Scientist: The target is aspartate 1-decarboxylase: MKRVLLKSKIHRATVTEANLAYNGSVTIDQELMEAADIVEYEQVQIYNITSGTRLTTYAIVGEPGSGVICINGAAAHLVNPQDLVIIASYAEYKEKEARGHQPKVVLVDENNTPIPASQPVATSSES

The starting minibinder is: HLSREGEEGVEKVKRMVREGAEDEALSRELNALALLVPPEVLKEVLDFANKNGYWLSLTVNFEDGNSFVIEAEKK

Here is the predicted structure of the unmutated complex.
Amino acid sequence: MKRVLLKSKIHRATVTEANLAYNGSVTIDQELMEAADIVEYEQVQIYNITSGTRLTTYAIVGEPGSGVICINGAAAHLVNPQDLVIIASYAEYKEKEARGHQPKVVLVDENNTPIPASQPVATSSES
Amino acid sequence: HLSREGEEGVEKVKRMVREGAEDEALSRELNALALLVPPEVLKEVLDFANKNGYWLSLTVNFEDGNSFVIEAEKK
């Protein structure tokens, strides 16, 4: 039996751009992709915390260290820069692999710079 | 400007949302509405549905990258 499990996610990242002129995809800072074990063209789910919508698309490599998260294509009409998102990747695991599986979680700050996963992330940051 | 058909579609979807329409029925009407209204209007309607009890999913068409399918699901 195989199970579909969360492979990795980038948690509460900020959408930086929306680009109507490109095929449907999401451009993600290469350093974020490497930290989250996401390769170019990998299918990702984008959960928009701000709007409550979900987007299924694929990842494109963006400039390393830029913090870029750009929604491309027709879906760009439905996303605002500064929306908060979770970018998640799922994979299929065999039963033995699933038992030892731990998802990779990347936490980021307001500039989409990775921060240590051991730090608690408040659900809302007041003041 | 929004067409008459677009205006009627927005009102129908908003009514369906308020009445707690079944997932498949609302999904069908949202996809039909996406063909009739500008994206900014569709966004407002999706936000309304989300605030009024539905999760919304968009799936980009990987073959052409220029279209998507909308699915609504009660929370």

Colleague: Every structure and every gain or loss discussed here is a computational estimate, not a measurement.

Scientist: Would Lys43Ile/Phe62Tyr/Asp64Lys in the binder likely compromise its hold on the target?

Colleague: Yes, it likely would. The mutations remove a positive charge from the third helix, and add a hydroxyl and reverse a charge in a loop. Neither the start nor this variant has a reliable placement on the target, so contacts cannot explain the loss.

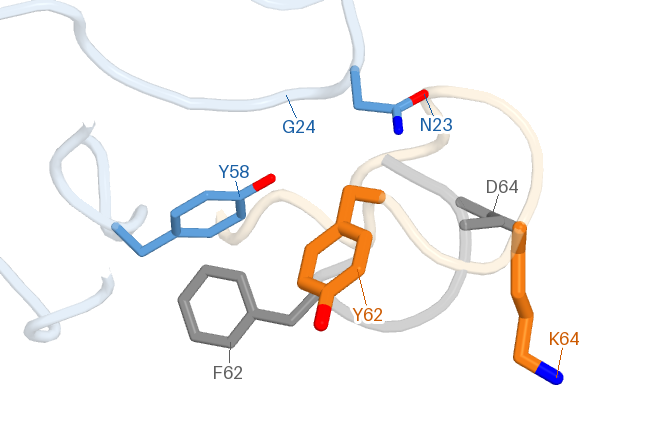
Phe62Tyr/Asp64Lys near target Asn23, Gly24 and Tyr58, with the old binder overlaid on the new pose, old side chains gray, new ones orange and target residues blue. Throughout, dashed lines are the polar contacts of just the one model drawn; a bond that most other predictions lack is treated as absent in the text.

Scientist: Is Leu56Ala/Phe62Trp likely to gain or lose affinity?

Colleague: Likely to lose it. A side chain on the binder's first strand shrinks and the loop's aromatic ring grows, but the binding mode stays uncertain, and so does the cause.

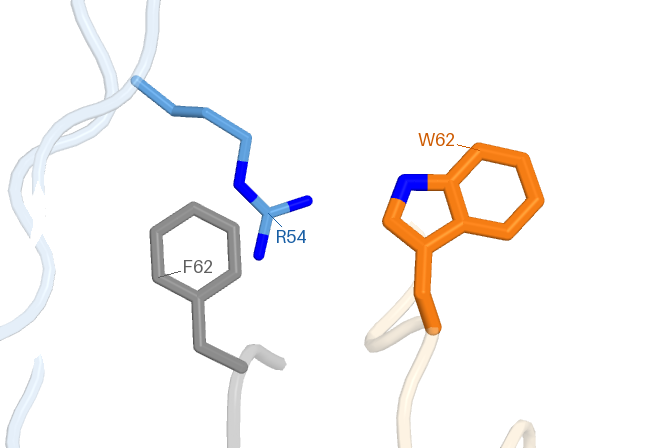
Phe62Trp near target Arg54, with the old binder overlaid on the new pose.

Scientist: Does Pro39Gln/Thr59Ser improve binding, or is it a liability?

Colleague: It's a predicted liability. The binder loses a rigid proline in its third helix and a methyl group on its first strand. Again there is no dependable interface to interpret, and the start remains the best design so far.

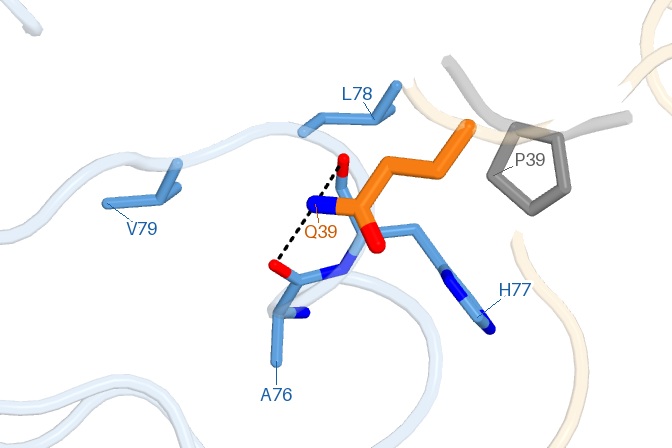
Pro39Gln with target Ala76, His77, Leu78 and Val79.

Scientist: Is Gly65Pro/Phe68Tyr tolerated without loss of affinity?

Colleague: Yes, and predicted affinity even improves. The binder now takes up a credible position, with Pro65 in its loop against target Asn23 and Tyr68 on its second strand against target Ala74. Proline may stiffen the loop, and tyrosine's hydroxyl may suit a partly exposed site, but their effects cannot be separated. Both carry forward.

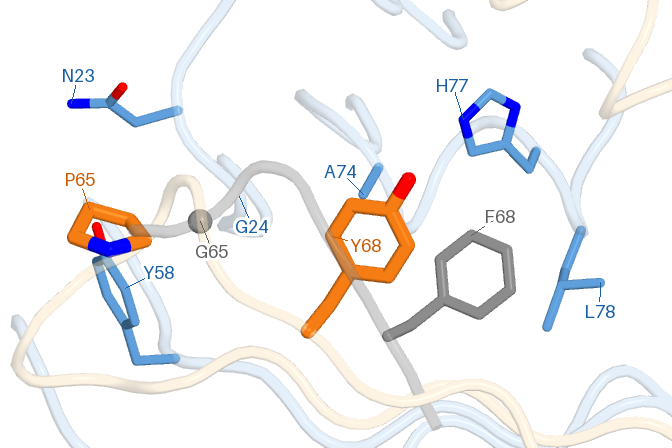
Gly65Pro/Phe68Tyr with target Asn23, Gly24, Tyr58 and Ala74.

Scientist: Would adding Ser27Thr/Asp47Glu compromise the hold?

Colleague: Unlikely; it would probably tighten. On the binder's third helix, Asp47 has no lasting contact, whereas Glu47 hydrogen-bonds to target Asn80, plausibly thanks to its longer reach. Position 27, in the second helix, engages the target in neither form, and binder Leu58 loses its contact with target Ala75. The pair joins the best design so far, with the credit unresolved.

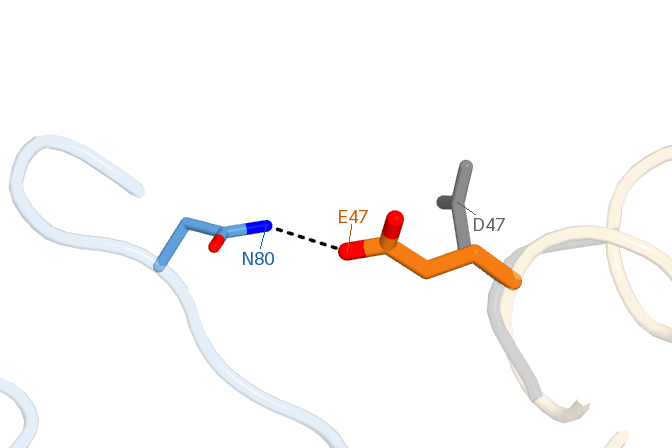
Asp47Glu with target Asn80.

Scientist: Assess whether Val60Arg/Glu73Asp is likely to gain or lose affinity.

Colleague: Likely to lose a great deal. Binder Val60 rests against target Gly24 and Thr57 and pairs its backbone with target Thr56, while binder Glu73 only grazes target Arg54. The variant has no convincing placement. A long, charged arginine may fit poorly where the strands meet, though it isn't tested alone.

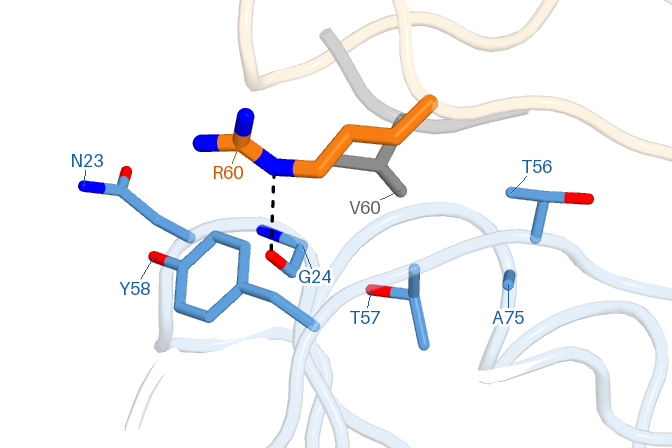
Val60Arg with target Gly24, Thr56 and Thr57.

Scientist: Does Phe62Pro/Tyr68Phe help binding, or is it a liability?

Colleague: It's predicted to be a severe liability. Beforehand, binder Phe62 lies against target Tyr58 and binder Tyr68 against target Ala74; afterwards, the docking is uncertain. Proline could distort the loop, the missing hydroxyl could matter, or both.

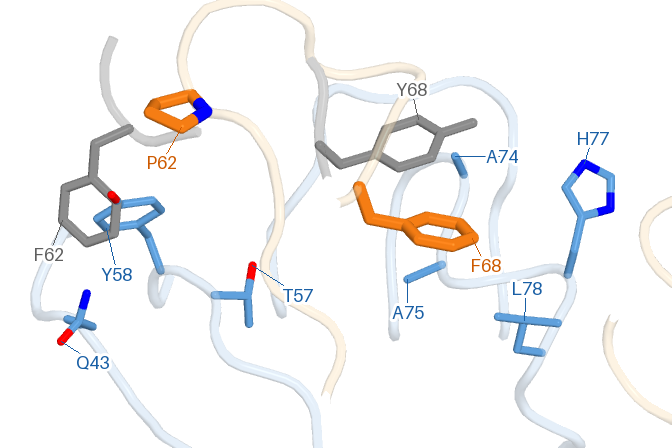
Phe62Pro/Tyr68Phe with target Tyr58, Ala74 and His77.

Scientist: Is Phe62Gly/Pro65Gly tolerated without loss of affinity?

Colleague: No, modelled affinity falls sharply. In the best design so far, both loop residues touch target Tyr58, and Pro65 also meets target Asn23 and shares a backbone hydrogen bond with target Gly24. With glycine at both positions, no clear binding mode remains, perhaps because the loop becomes too flexible.

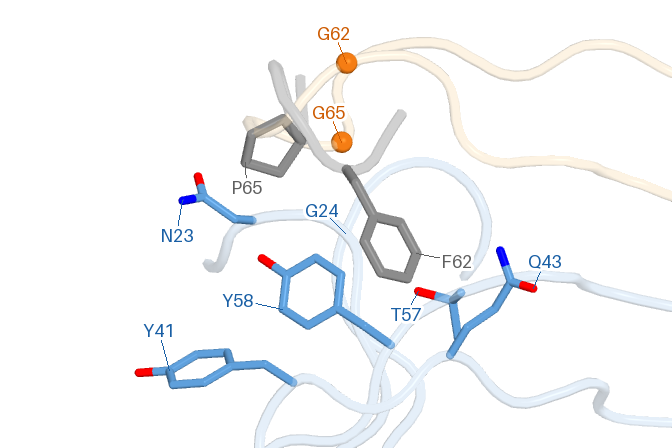
Phe62Gly/Pro65Gly with target Asn23, Gly24 and Tyr58.

Scientist: Would Leu46Tyr/Glu47Val compromise the binder's hold?

Colleague: Yes, probably severely. Binder Leu46 nestles against His77 and Leu78 on a target helix, and binder Glu47 bonds to target Asn80. The variant cannot be placed reliably. Tyrosine may be too bulky there, and valine's side chain cannot make a hydrogen bond.

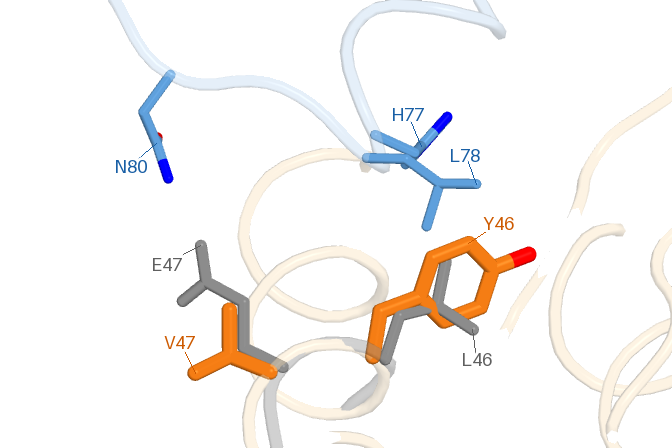
Leu46Tyr/Glu47Val overlaid on the earlier design's pose, with target His77, Leu78 and Asn80.

Scientist: Should Leu46Glu/Leu58Met gain or lose affinity?

Colleague: It is likely to lose heavily. Binder Leu58 pairs its backbone with target Arg54 and Thr56 and leans on target Ala74 and Leu78, so both binder leucines meet that same Leu78. After mutation the interface is undefined. Burying glutamate there is probably costly, and methionine may fit less snugly than leucine.

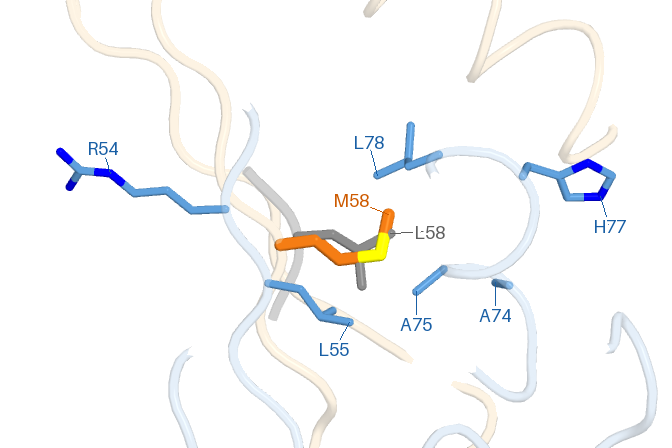
Leu58Met with target Arg54, Ala74 and Leu78.

Scientist: Is Leu42Thr/Phe62Glu an improvement or a liability?

Colleague: A major liability, by prediction. Binder Leu42, in the third helix, covers target His77, and binder Phe62 meets target Tyr58. Their replacements leave no trustworthy pose, possibly because they offer those rings less nonpolar surface.

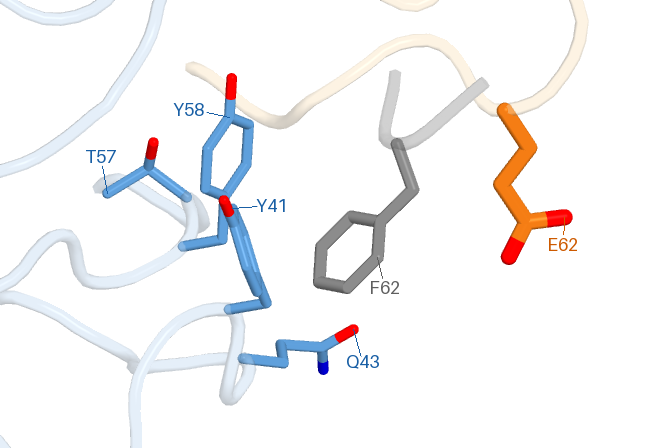
Phe62Glu overlaid on the earlier design's pose, with target Tyr41, Gln43, Thr57 and Tyr58.

Scientist: Can the binder take Val60Gly/Phe62Ile without losing affinity?

Colleague: No, a large loss is expected. Glycine removes the side chain that meets target Gly24 and Thr57, isoleucine replaces the ring beside target Tyr58, and the binder's position becomes doubtful. Together with the arginine trial, this suggests position 60 prefers a compact, strand-favoring residue, although neither trial isolates it.

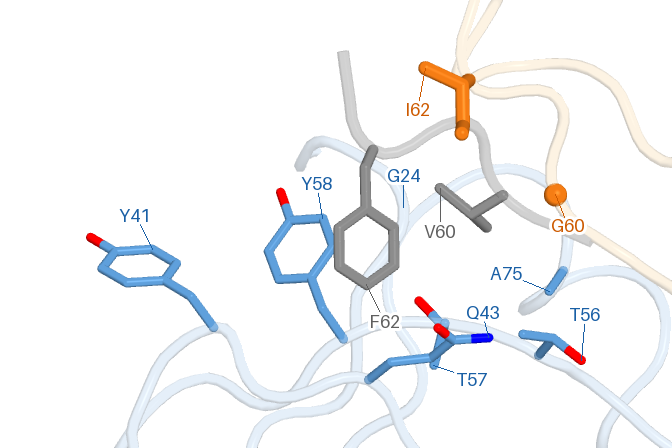
Val60Gly/Phe62Ile with target Gly24, Thr56, Thr57 and Tyr58.

Scientist: Would Lys43Asp/Phe62Pro likely weaken the hold?

Colleague: Yes, likely by a wide margin. Binder Lys43 lies along target His77 and hydrogen-bonds to target Asn80 and the backbone of target Ala76 and Val79. The variant has no credible docking. Aspartate is short and cannot donate to backbone carbonyls as lysine can, but proline in the loop may also contribute.

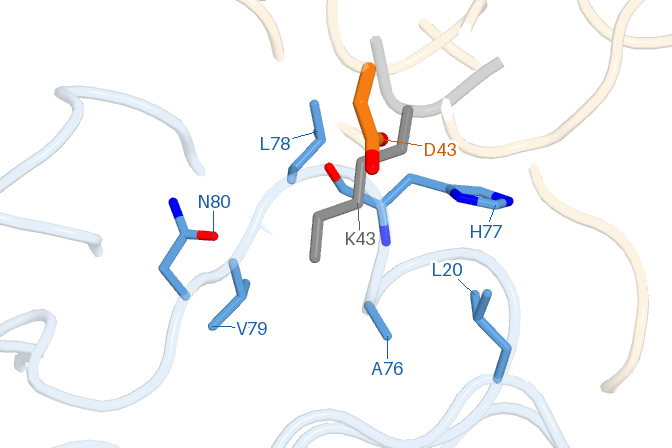
Lys43Asp with target Ala76, His77, Val79 and Asn80.

Scientist: Assess whether Leu35Lys/Phe48Trp gains or loses affinity.

Colleague: Likely to gain. Neither position, in the binder's second and third helices respectively, keeps contact with the target before or after. Binder Lys43 newly touches target Leu20, so the effect may be indirect, but the contacts don't establish a cause. Both mutations enter the best design so far.

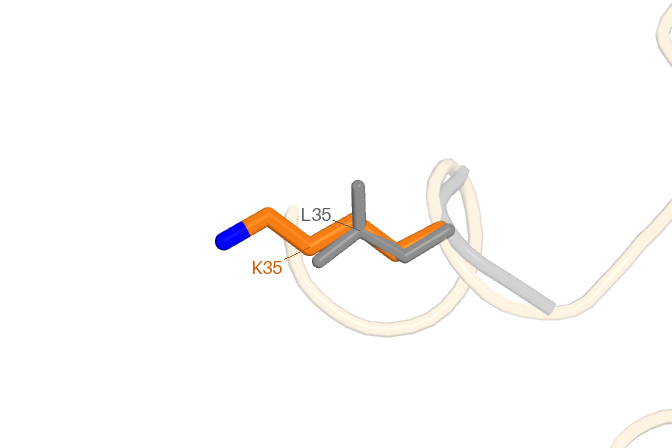
Leu35Lys, with no target residue close enough to be drawn.

Scientist: Does Leu46His/Leu56Glu improve binding, or is it a liability?

Colleague: It's a serious liability in the predictions. Both binder leucines contact target Leu78, with Leu46 also against target His77 and Leu56 backbone-bonded to target Arg54. The variant lacks a reliable pose, consistent with this patch preferring aliphatic side chains to polar ones.

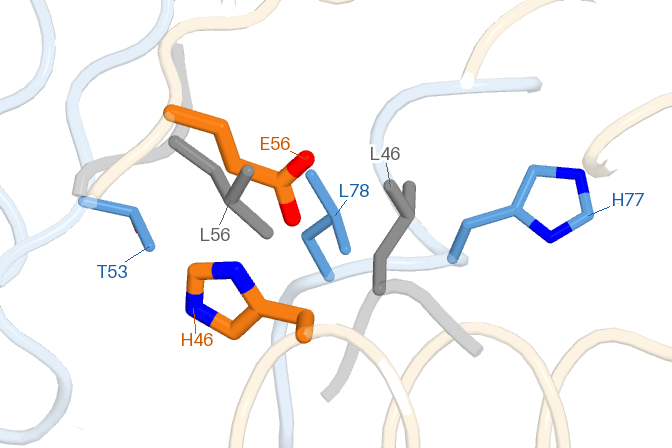
Leu46His/Leu56Glu with target Thr53, His77 and Leu78.

Scientist: Is Lys43Asp/Asn50Leu tolerated without loss of affinity?

Colleague: No, computed affinity drops steeply. Binder Asn50 only brushes target Ser51 and Thr53, whereas binder Lys43 has its hydrogen bonds plus packing against target Leu20 and His77. The new placement is uncertain. Aspartate at 43 again accompanies a large loss, which points toward the lysine without clearing Asn50Leu.

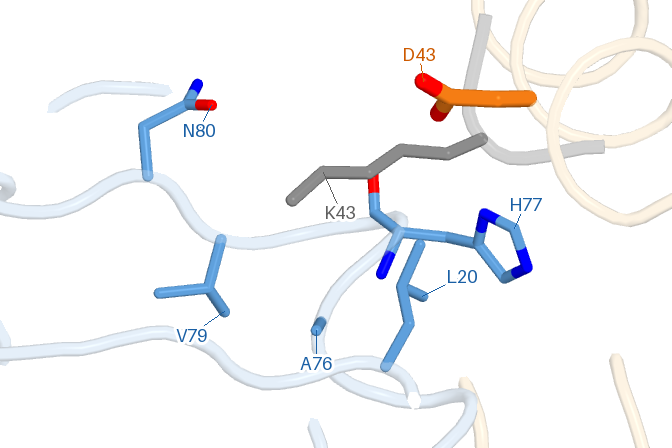
Lys43Asp with target Leu20, Ala76, His77, Val79 and Asn80.

Scientist: Would Ala49Val/Phe62Gly/Val69Thr compromise the hold?

Colleague: Unlikely; the hold would probably tighten. Binder Gly62 only skims target Tyr58, where phenylalanine rested, but binder Val60 now reaches that ring. Positions 49, in the third helix, and 69, on the second strand, have no persistent target contact either way. All three carry forward, with none singled out. Phe62 is thus dispensable here, hinting that the earlier double-glycine loss involves giving up Pro65.

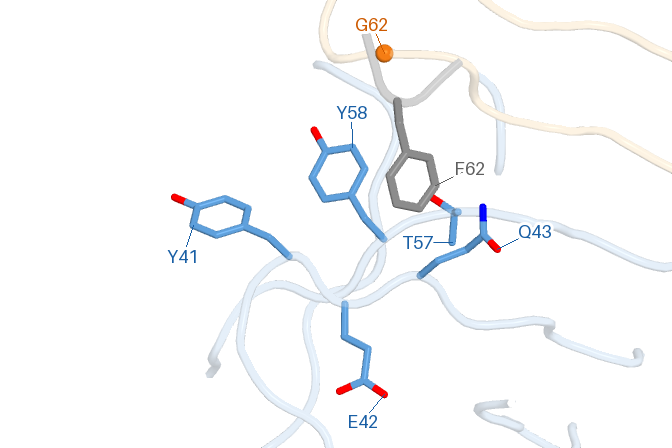
Phe62Gly with target Tyr41, Gln43, Thr57 and Tyr58.

Scientist: Is Trp55Gln/Leu56Ala likely to gain or lose affinity?

Colleague: Likely to lose a lot. On the binder's first strand, Trp55 lies against target Gly52; Gln55 instead hydrogen-bonds to that residue's backbone and touches target Arg54. Ala56 only grazes target Thr53 and Arg54, without leucine's backbone bond to Arg54 or its packing on target Leu78.

The binder also shifts. Its Pro39 now leans on target His77 but loses the backbone bond to it and the contact with target Leu20, and its Leu42 leaves His77. New contacts from binder Lys43 to target Leu78 and binder Glu47 to target Ser51 apparently don't compensate for a loosened strand.

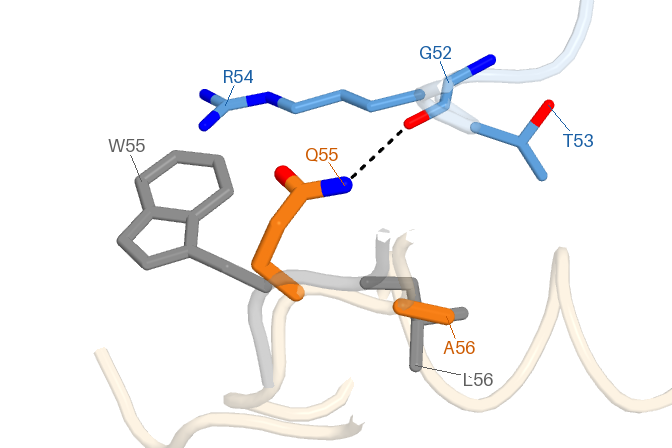
Trp55Gln/Leu56Ala with target Gly52, Thr53 and Arg54, the old binder overlaid on the new pose.

Scientist: Which design is best overall?

Colleague: The one combining Gly65Pro/Phe68Tyr, Ser27Thr/Asp47Glu, Leu35Lys/Phe48Trp and Ala49Val/Phe62Gly/Val69Thr. It is predicted to bind far better than the start, with a confidently modelled interface: HLSREGEEGVEKVKRMVREGAEDEALTRELNALAKLVPPEVLKEVLEWVNKNGYWLSLTVNGEDPNSYTIEAEKK

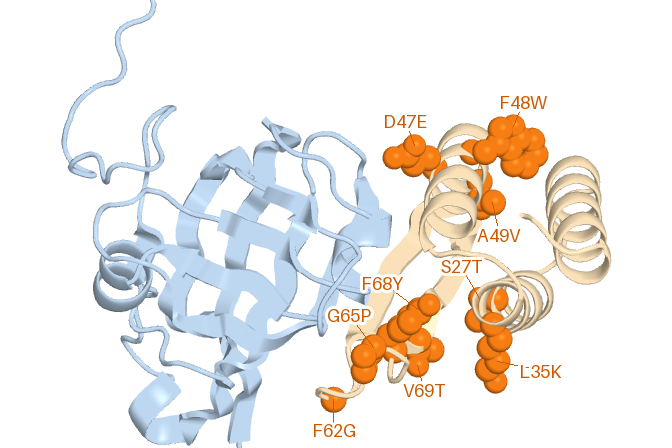
The final complex, with the target pale blue, the binder pale orange and side chains that differ from the start as orange spheres.

Scientist: What does this target want from a binder?

Colleague: The predictions favor a binder strand whose Leu56, Leu58 and Val60 pair by their backbones with the target strand at Arg54 and Thr56. They favor aliphatic side chains over the target's Ala74, His77 and Leu78, supplied by binder leucines 42, 46, 56 and 58, and a compact valine at 60 against target Gly24, Thr57 and Tyr58.

Around that core, they favor long polar side chains on the binder's helix: Lys43 to reach the backbone of target Ala76 and Val79, and both Lys43 and Glu47 to reach target Asn80. A rigid Pro65 meets target Asn23 and an aromatic Tyr68 meets target Ala74, while binder position 62 can do without a ring.

They disfavor variants with aspartate at binder position 43, polar or aromatic residues at 46, alanine or glutamate at 56, and arginine or glycine at 60. Because every trial combines mutations, each of these single-position preferences remains an inference.